Engineer: The target is a cupin from Acidobacteriota. The site spans several strands, nearby loops and the N-terminus, and the binder is a nanobody.

Target: MKDEQNTNKPEWLESLDAVIAAPEHHKVLLENERVRVLDTRITPGASTPVHTHRWSSVLYILGMSNFVRFDADGNVVFDSRTAQGLPPAGTILWSPPLPAHFVKNVGDGEIRVISVELKD

Starting nanobody: EVQLVESGGGLVQPGGSLRLSCAASGFTIRFNFLAWFRQAPGKEREGVSGINTGGDSTYYADSVKGRFTISSDNAKNTVYLQMNSLRPEDTAVYYCARSEDWFVSLSSGSYFDYWGKGTLVTVSS

Predicted complex (target, then binder):
């Protein structure tokens, strides 16, 4: 079982792109025709606007704090407080493309992630 | 082709132990979130345990905490579920599942894109 949705792909609206919709949280460090590198920051208590990440990416964790990820309708997708531990700094993760969502930092520290988005 | 193959299920008495294995092929488990779900007859499928093999995070449903341990062997591309102190209510088909997104809840199987066929665990005297 691969996909709970039918064959219809999410529409990647430019207005919802992470750097357009959430510019205070996503700084472009480097961009060319193959990659876009983002410095993502969410300070304690902050919520991002609703945004998307249309490309798969490699994430490098610089700092984590407890967070809640919501879908565009405000339903909880993930609450880090239910996990045993957070990824420590230096952790490398993969992320698939993320449809419209937002994130709230519910912890005491800054969330900081470098992402290398792969434009394929 | 991504495949997940569960093994290790069987019949065991209450208080006994079993170790389930989930052998993965077509991807490297180290960069994925792997989870065990179970479905008892007449019940909805429920998340049991998950492991973020690259970030060293583990997750357990309250009903299994302290009794079940999830682990991985990246060299064998395999995830394990050690089940101790088994109870009749643990009787279910156990499924291994994968998500490429590391930040998803075990509350819904909809976040998991690949599933094994399951292995039956029966806990009965």

Analyst: Numbering is sequential along each chain, with no antibody scheme. All structures and outcomes here are computed, so experiments might show something different.

Engineer: Round one is W102F in CDR3, where the binder's Trp102 rests against target Leu93. What happens?

Analyst: It is a better predicted binder and becomes the running best. Phe102 keeps Leu93 and adds target Pro87, while binder Thr58 and Tyr60 lose target Gln84. The smaller ring may fit these surroundings more easily.

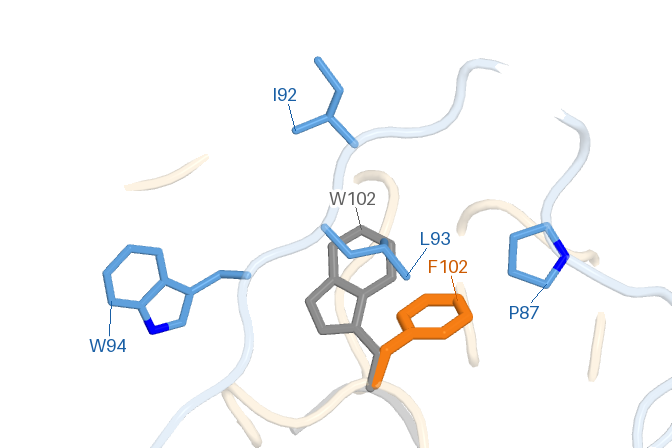
W102F is shown with the old side chain gray, the new one orange, and target Pro87, Ile92, Leu93 and Trp94 blue. The close-ups each come from a single predicted structure, whose polar contacts are dashed; some don't hold up in repeat predictions, and the text doesn't count them.

Engineer: And E100W? Binder Glu100 forms a salt bridge with target Lys2 and lies against Trp94 and Pro96.

Analyst: That is a far poorer predicted binder, with no reliable placement on the target. Lost charge pairing and added bulk could both contribute.

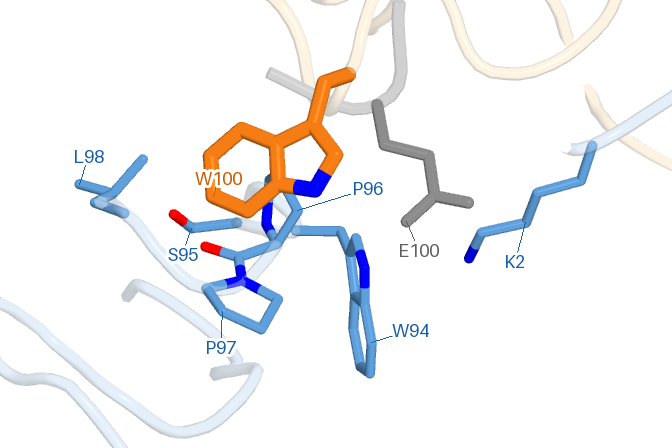
E100W is overlaid on the earlier pose, near target Lys2, Trp94 and Pro96.

Engineer: In CDR2, Gly55 grazes target Gly85, and Tyr59 leans on target Thr82 and Ala83. What about G55A+Y59A?

Analyst: The pair is a poorer predicted binder. Neither alanine keeps a consistent contact. Losing the tyrosine ring is a plausible cause, but the substitutions aren't separated.

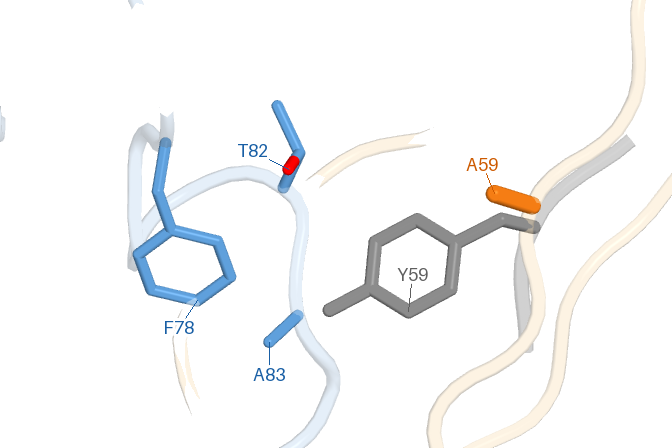
Y59A appears beside target Phe78, Thr82 and Ala83.

Engineer: What if Y59N alone replaces that ring beside Thr82 and Ala83?

Analyst: This too is a poorer predicted binder. Asn59 only skims them, and binder Ser105 gains target Phe78 but loses its backbone hydrogen bond to Val77. Position 59 probably needs tyrosine's broad surface.

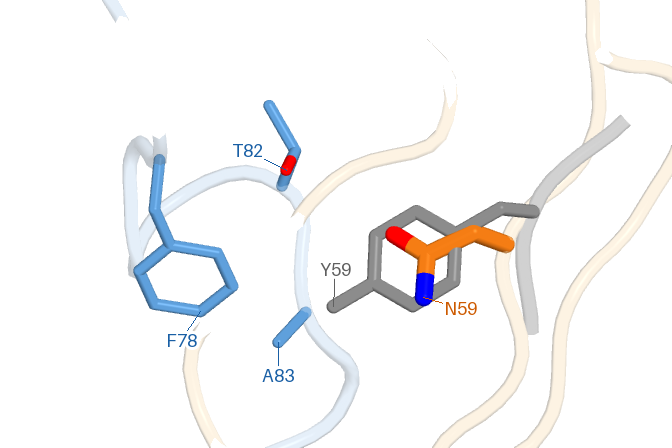
Y59N is drawn with target Phe78, Thr82 and Ala83.

Engineer: How about F31Q+F102Y? Phe31 in CDR1 contacts target Thr91, and Phe102 meets target Pro87 and Leu93.

Analyst: It is a comparable predicted binder, so the running best stays. Gln31 hydrogen-bonds to target Ile92's backbone, and Tyr102 keeps both partners. The substitutions may each be neutral or may cancel.

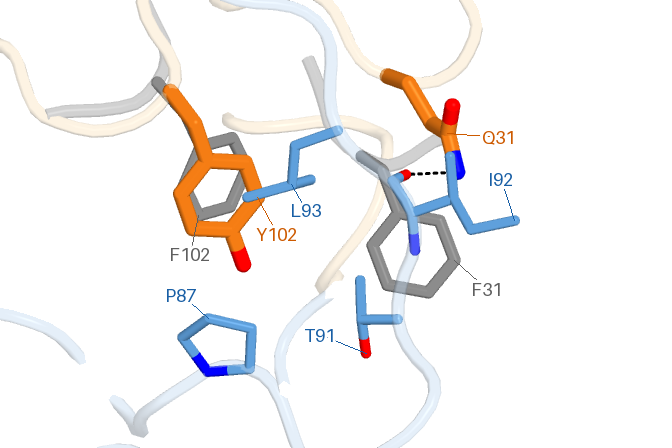
F31Q+F102Y is shown with target Pro87, Thr91, Ile92 and Leu93.

Engineer: Val104 in CDR3 lightly brushes target Arg69, Val77 and Phe78. What does V104F do?

Analyst: The result is a far poorer predicted binder, without a dependable bound arrangement. There may be no room for a ring.

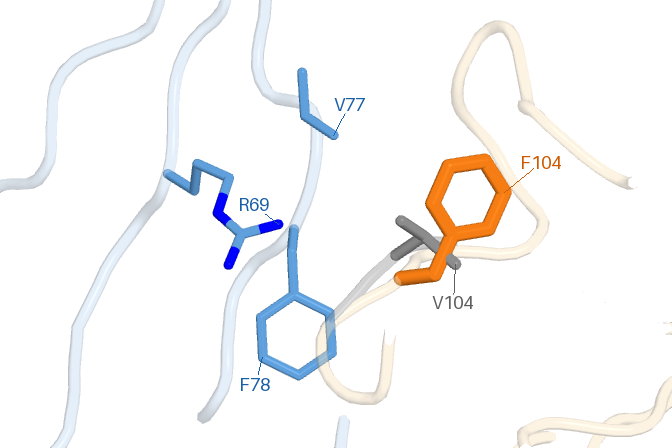
V104F appears with target Arg69, Val77 and Phe78.

Engineer: And V104I, beside those same residues?

Analyst: It is a poorer predicted binder than the running best. Ile104's contacts remain faint, and binder Tyr114 loses target Lys2. Even one extra carbon seems unwelcome, so light contact need not mean spare room.

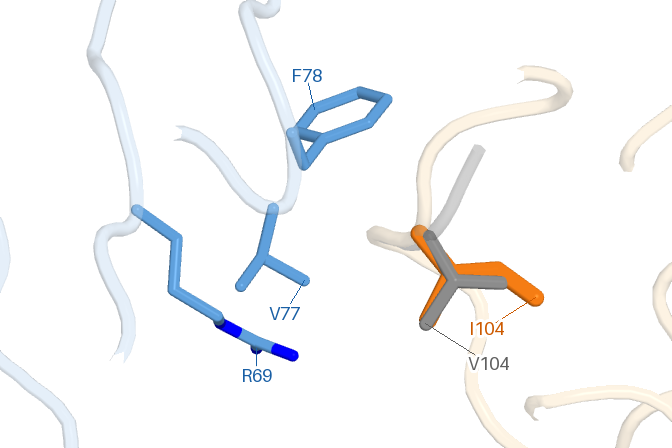
V104I is drawn beside target Arg69, Val77 and Phe78.

Engineer: Ser57 in CDR2 sits against target Ala83. How does S57K fare?

Analyst: As a predicted binder it is about equal, and it isn't kept. Lys57 hydrogen-bonds to target Gln84's backbone, the nanobody shifts, and binder Ser108 replaces Ser105 in bonding to target Val77's backbone. Gains and losses appear to balance.

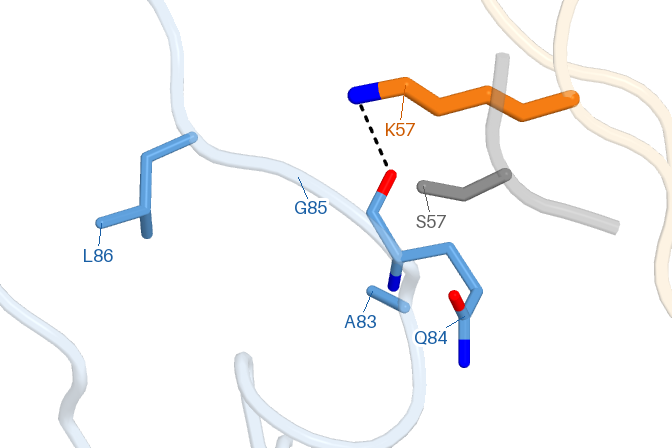
S57K is shown along target Ala83, Gln84, Gly85 and Leu86.

Engineer: Y111F removes the hydroxyl from a CDR3 tyrosine that contacts target Val77. Does that matter?

Analyst: Yes, the variant is a poorer predicted binder, and its placement is uncertain. Tyr111's contacts don't explain why the hydroxyl matters.

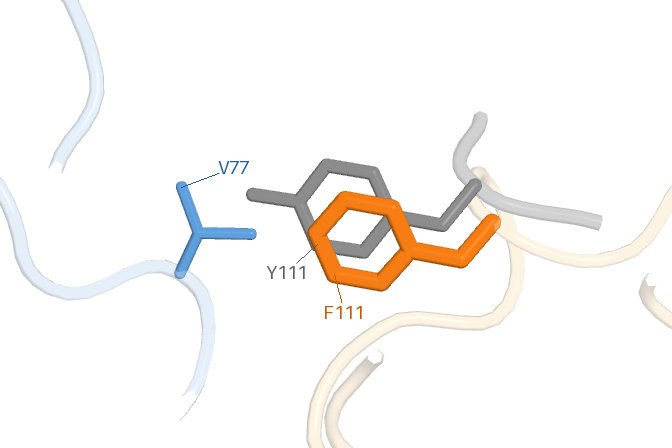
Y111F appears beside target Val77.

Engineer: F102R puts a charge where the binder's ring meets target Pro87 and Leu93. What follows?

Analyst: It is a similar predicted binder, and Phe102 stays. Arg102 retains only Leu93, perhaps using its hydrocarbon stem in place of a ring.

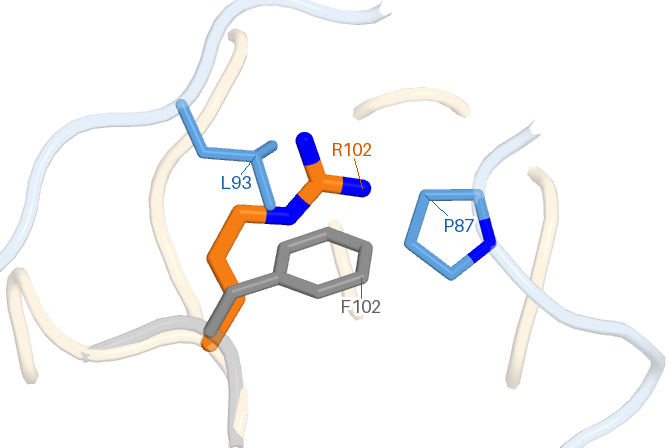
F102R is drawn with target Pro87 and Leu93.

Engineer: Binder Phe103 nestles among target Phe67, Phe78, Pro87 and Leu93, and its backbone hydrogen-bonds to Arg69. What about F103M?

Analyst: With methionine it is a poorer predicted binder. Met103 keeps the hydrogen bond and contacts Phe67, Arg69 and Phe78, but loses Pro87 and Leu93. A flat ring probably spans this hydrophobic patch more fully.

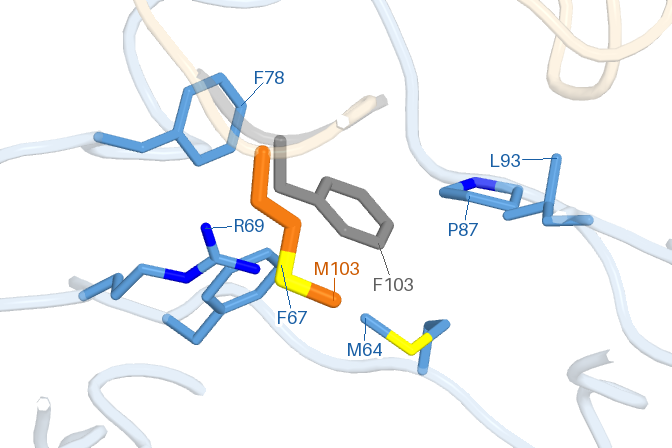
F103M is shown among target Phe67, Arg69, Phe78, Pro87 and Leu93.

Engineer: And G55L+S108A? Binder Gly55 grazes target Gly85, while Ser108 in CDR3 has no regular partner.

Analyst: This is a far better predicted binder and the new running best. Leu55 reaches target Phe78 and Pro87, though binder Phe103 gives up Pro87. Binder Ala108 and Val104 settle against target Val77, and Ser57 against target Gln84. Covering more hydrophobic surface likely helps, but neither substitution can be credited alone.

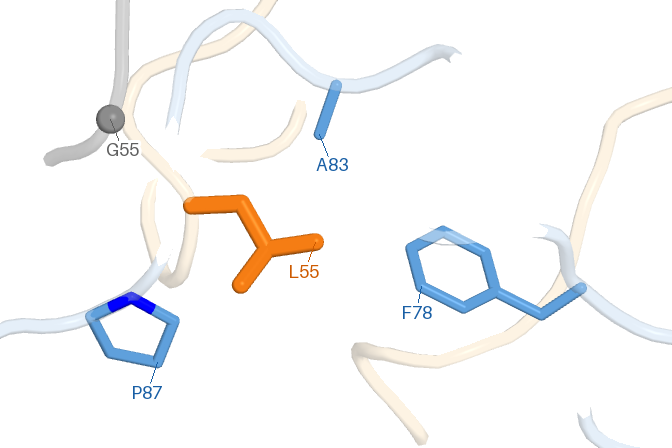
G55L appears with target Phe78, Ala83 and Pro87.

Engineer: Gly54 in CDR2 just reaches target Leu93. What does G54S give?

Analyst: A poorer predicted binder. Ser54's contact is still marginal. Binder Trp115 gains a hydrogen bond to target Asp3, but Leu55 loses target Phe78 and Ser57 stops resting on target Gln84. Glycine may permit a loop shape that positions Leu55.

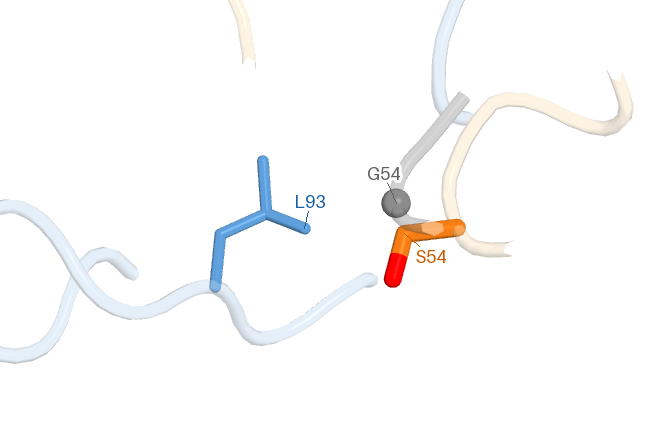
G54S is drawn near target Leu93.

Engineer: Binder Tyr59 now contacts target Ala83, and Phe102 target Leu93. How does Y59N+F102H compare?

Analyst: The combination is a poorer predicted binder. His102 keeps Leu93, while Asn59 skims target Thr82 and Ala83. Binder Leu55 trades target Phe78 for Leu93, and Ala108 leaves target Val77. Y59N hurt alone earlier, so it may be responsible; histidine's share is unknown.

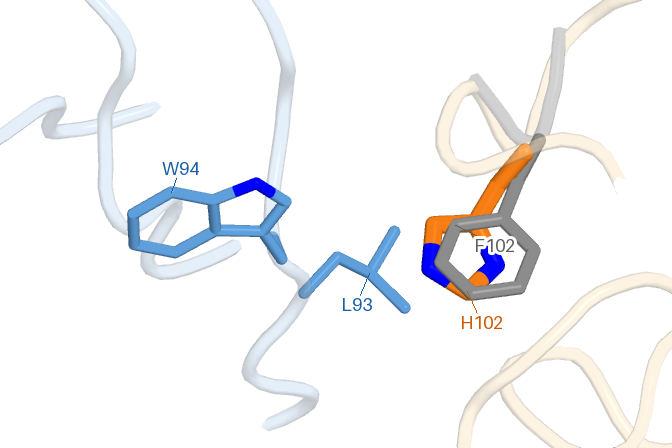
F102H is shown beside target Leu93 and Trp94.

Engineer: What about V104G+Y114F? In CDR3, Val104 rests on target Val77 and Tyr114 brushes target Lys2.

Analyst: That design is a far poorer predicted binder. Phe114 lies against Lys2, but Gly104 only grazes target Phe78 and the nanobody moves. Despite new contacts elsewhere, binder Leu55 loses Phe78, and the backbones of Phe103 and Ser105 lose their hydrogen bonds to target Arg69 and Val77. Glycine may loosen CDR3, though its effect isn't isolated.

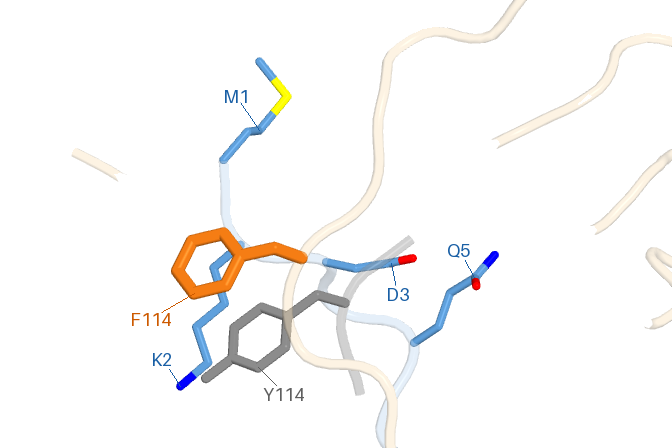
Y114F appears with target Met1, Lys2, Asp3 and Gln5.

Engineer: Ser107 in CDR3 has a glancing contact with target Val76. What comes of S107Y?

Analyst: It is much the same as a predicted binder and isn't carried forward. Tyr107 finds no lasting partner, so it probably faces solvent.

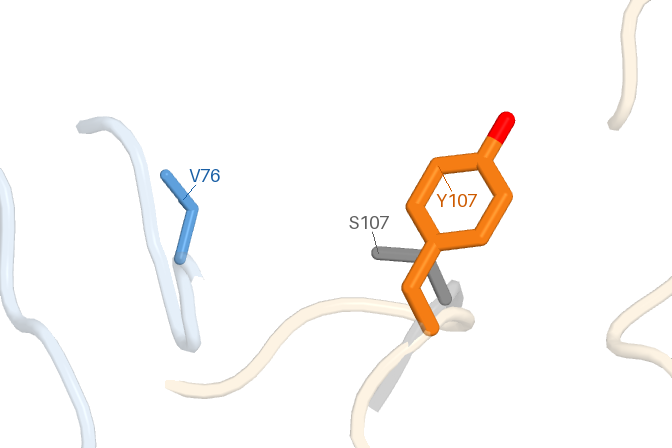
S107Y is drawn with target Val76.

Engineer: F102W restores the original tryptophan where binder Phe102 touches target Leu93. What happens?

Analyst: It is a better predicted binder and takes over as the running best. Trp102 covers target Thr91 as well as Leu93, while binder Ser57 no longer rests on target Gln84. This reverses round one, on a background differing by G55L+S108A. Perhaps with Leu55 covering target Pro87, phenylalanine loses its advantage and the wider ring pays off.

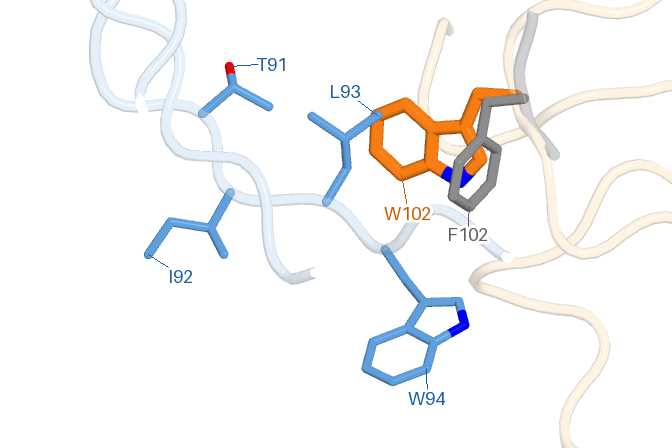
F102W is shown along target Thr91, Ile92, Leu93 and Trp94.

Engineer: And S57K+W102F? Binder Ser57 contacts target Ala83 and hydrogen-bonds to Gln84's backbone, while Trp102 covers target Thr91 and Leu93.

Analyst: Together they make a far poorer predicted binder. Lys57 only brushes target Ala83, Gln84 and Gly85, and Phe102 keeps just Leu93. The nanobody shifts, and its Tyr59, Glu100 and Tyr111 lose target Thr82, Trp94 and Pro99, respectively. Undoing the previous gain likely explains part, and lysine may be less tolerated than before.

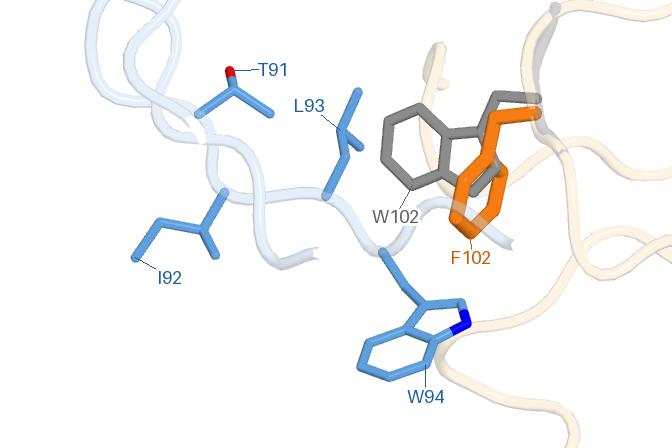
W102F appears beside target Thr91, Ile92, Leu93 and Trp94.

Engineer: Which design is best overall?

Analyst: The one carrying G55L+S108A, with its original Trp102. It is a far better predicted binder than the start, with a confidently modelled interface.

Final nanobody: EVQLVESGGGLVQPGGSLRLSCAASGFTIRFNFLAWFRQAPGKEREGVSGINTGLDSTYYADSVKGRFTISSDNAKNTVYLQMNSLRPEDTAVYYCARSEDWFVSLSAGSYFDYWGKGTLVTVSS

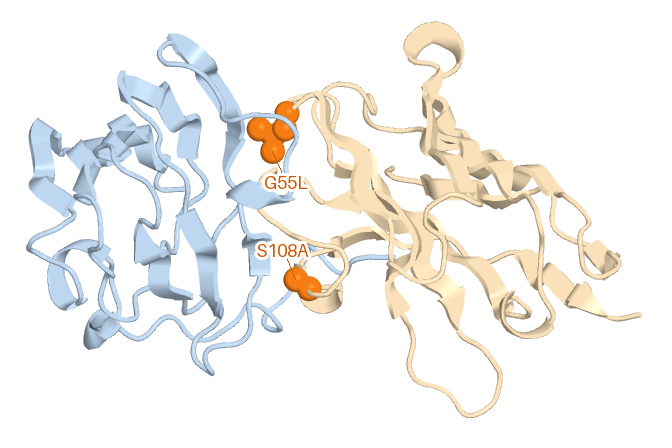
The whole final complex has the target pale blue, the binder pale orange, and the G55L+S108A side chains as orange spheres.

Engineer: So what does this target want from a binder?

Analyst: The predictions favor hydrophobic coverage: an aromatic Phe103 among target Phe67, Phe78, Pro87 and Leu93, plus the pairing of Leu55 on target Phe78 and Pro87 with Ala108 on target Val77. They also favor tyrosine at binder position 59, against target Thr82 and Ala83, and at 111, against Val77 and Pro99. Binder position 102 accepts several side chains, but its preference depends on context, with tryptophan favored alongside G55L+S108A.

Polar contacts frame this surface in the model. Binder Asp101 forms a salt bridge with target Arg69, which also bonds to Phe103's backbone, while binder Ser105 and Ser57 hydrogen-bond to the backbones of target Val77 and Gln84.

On the binder, the predictions favor keeping Gly54, Glu100 and Val104. They argue against tryptophan at 100, extra bulk at 104, small residues at 59 and dropping Tyr111's hydroxyl, and they show no benefit from lysine at 57 or a ring at 107.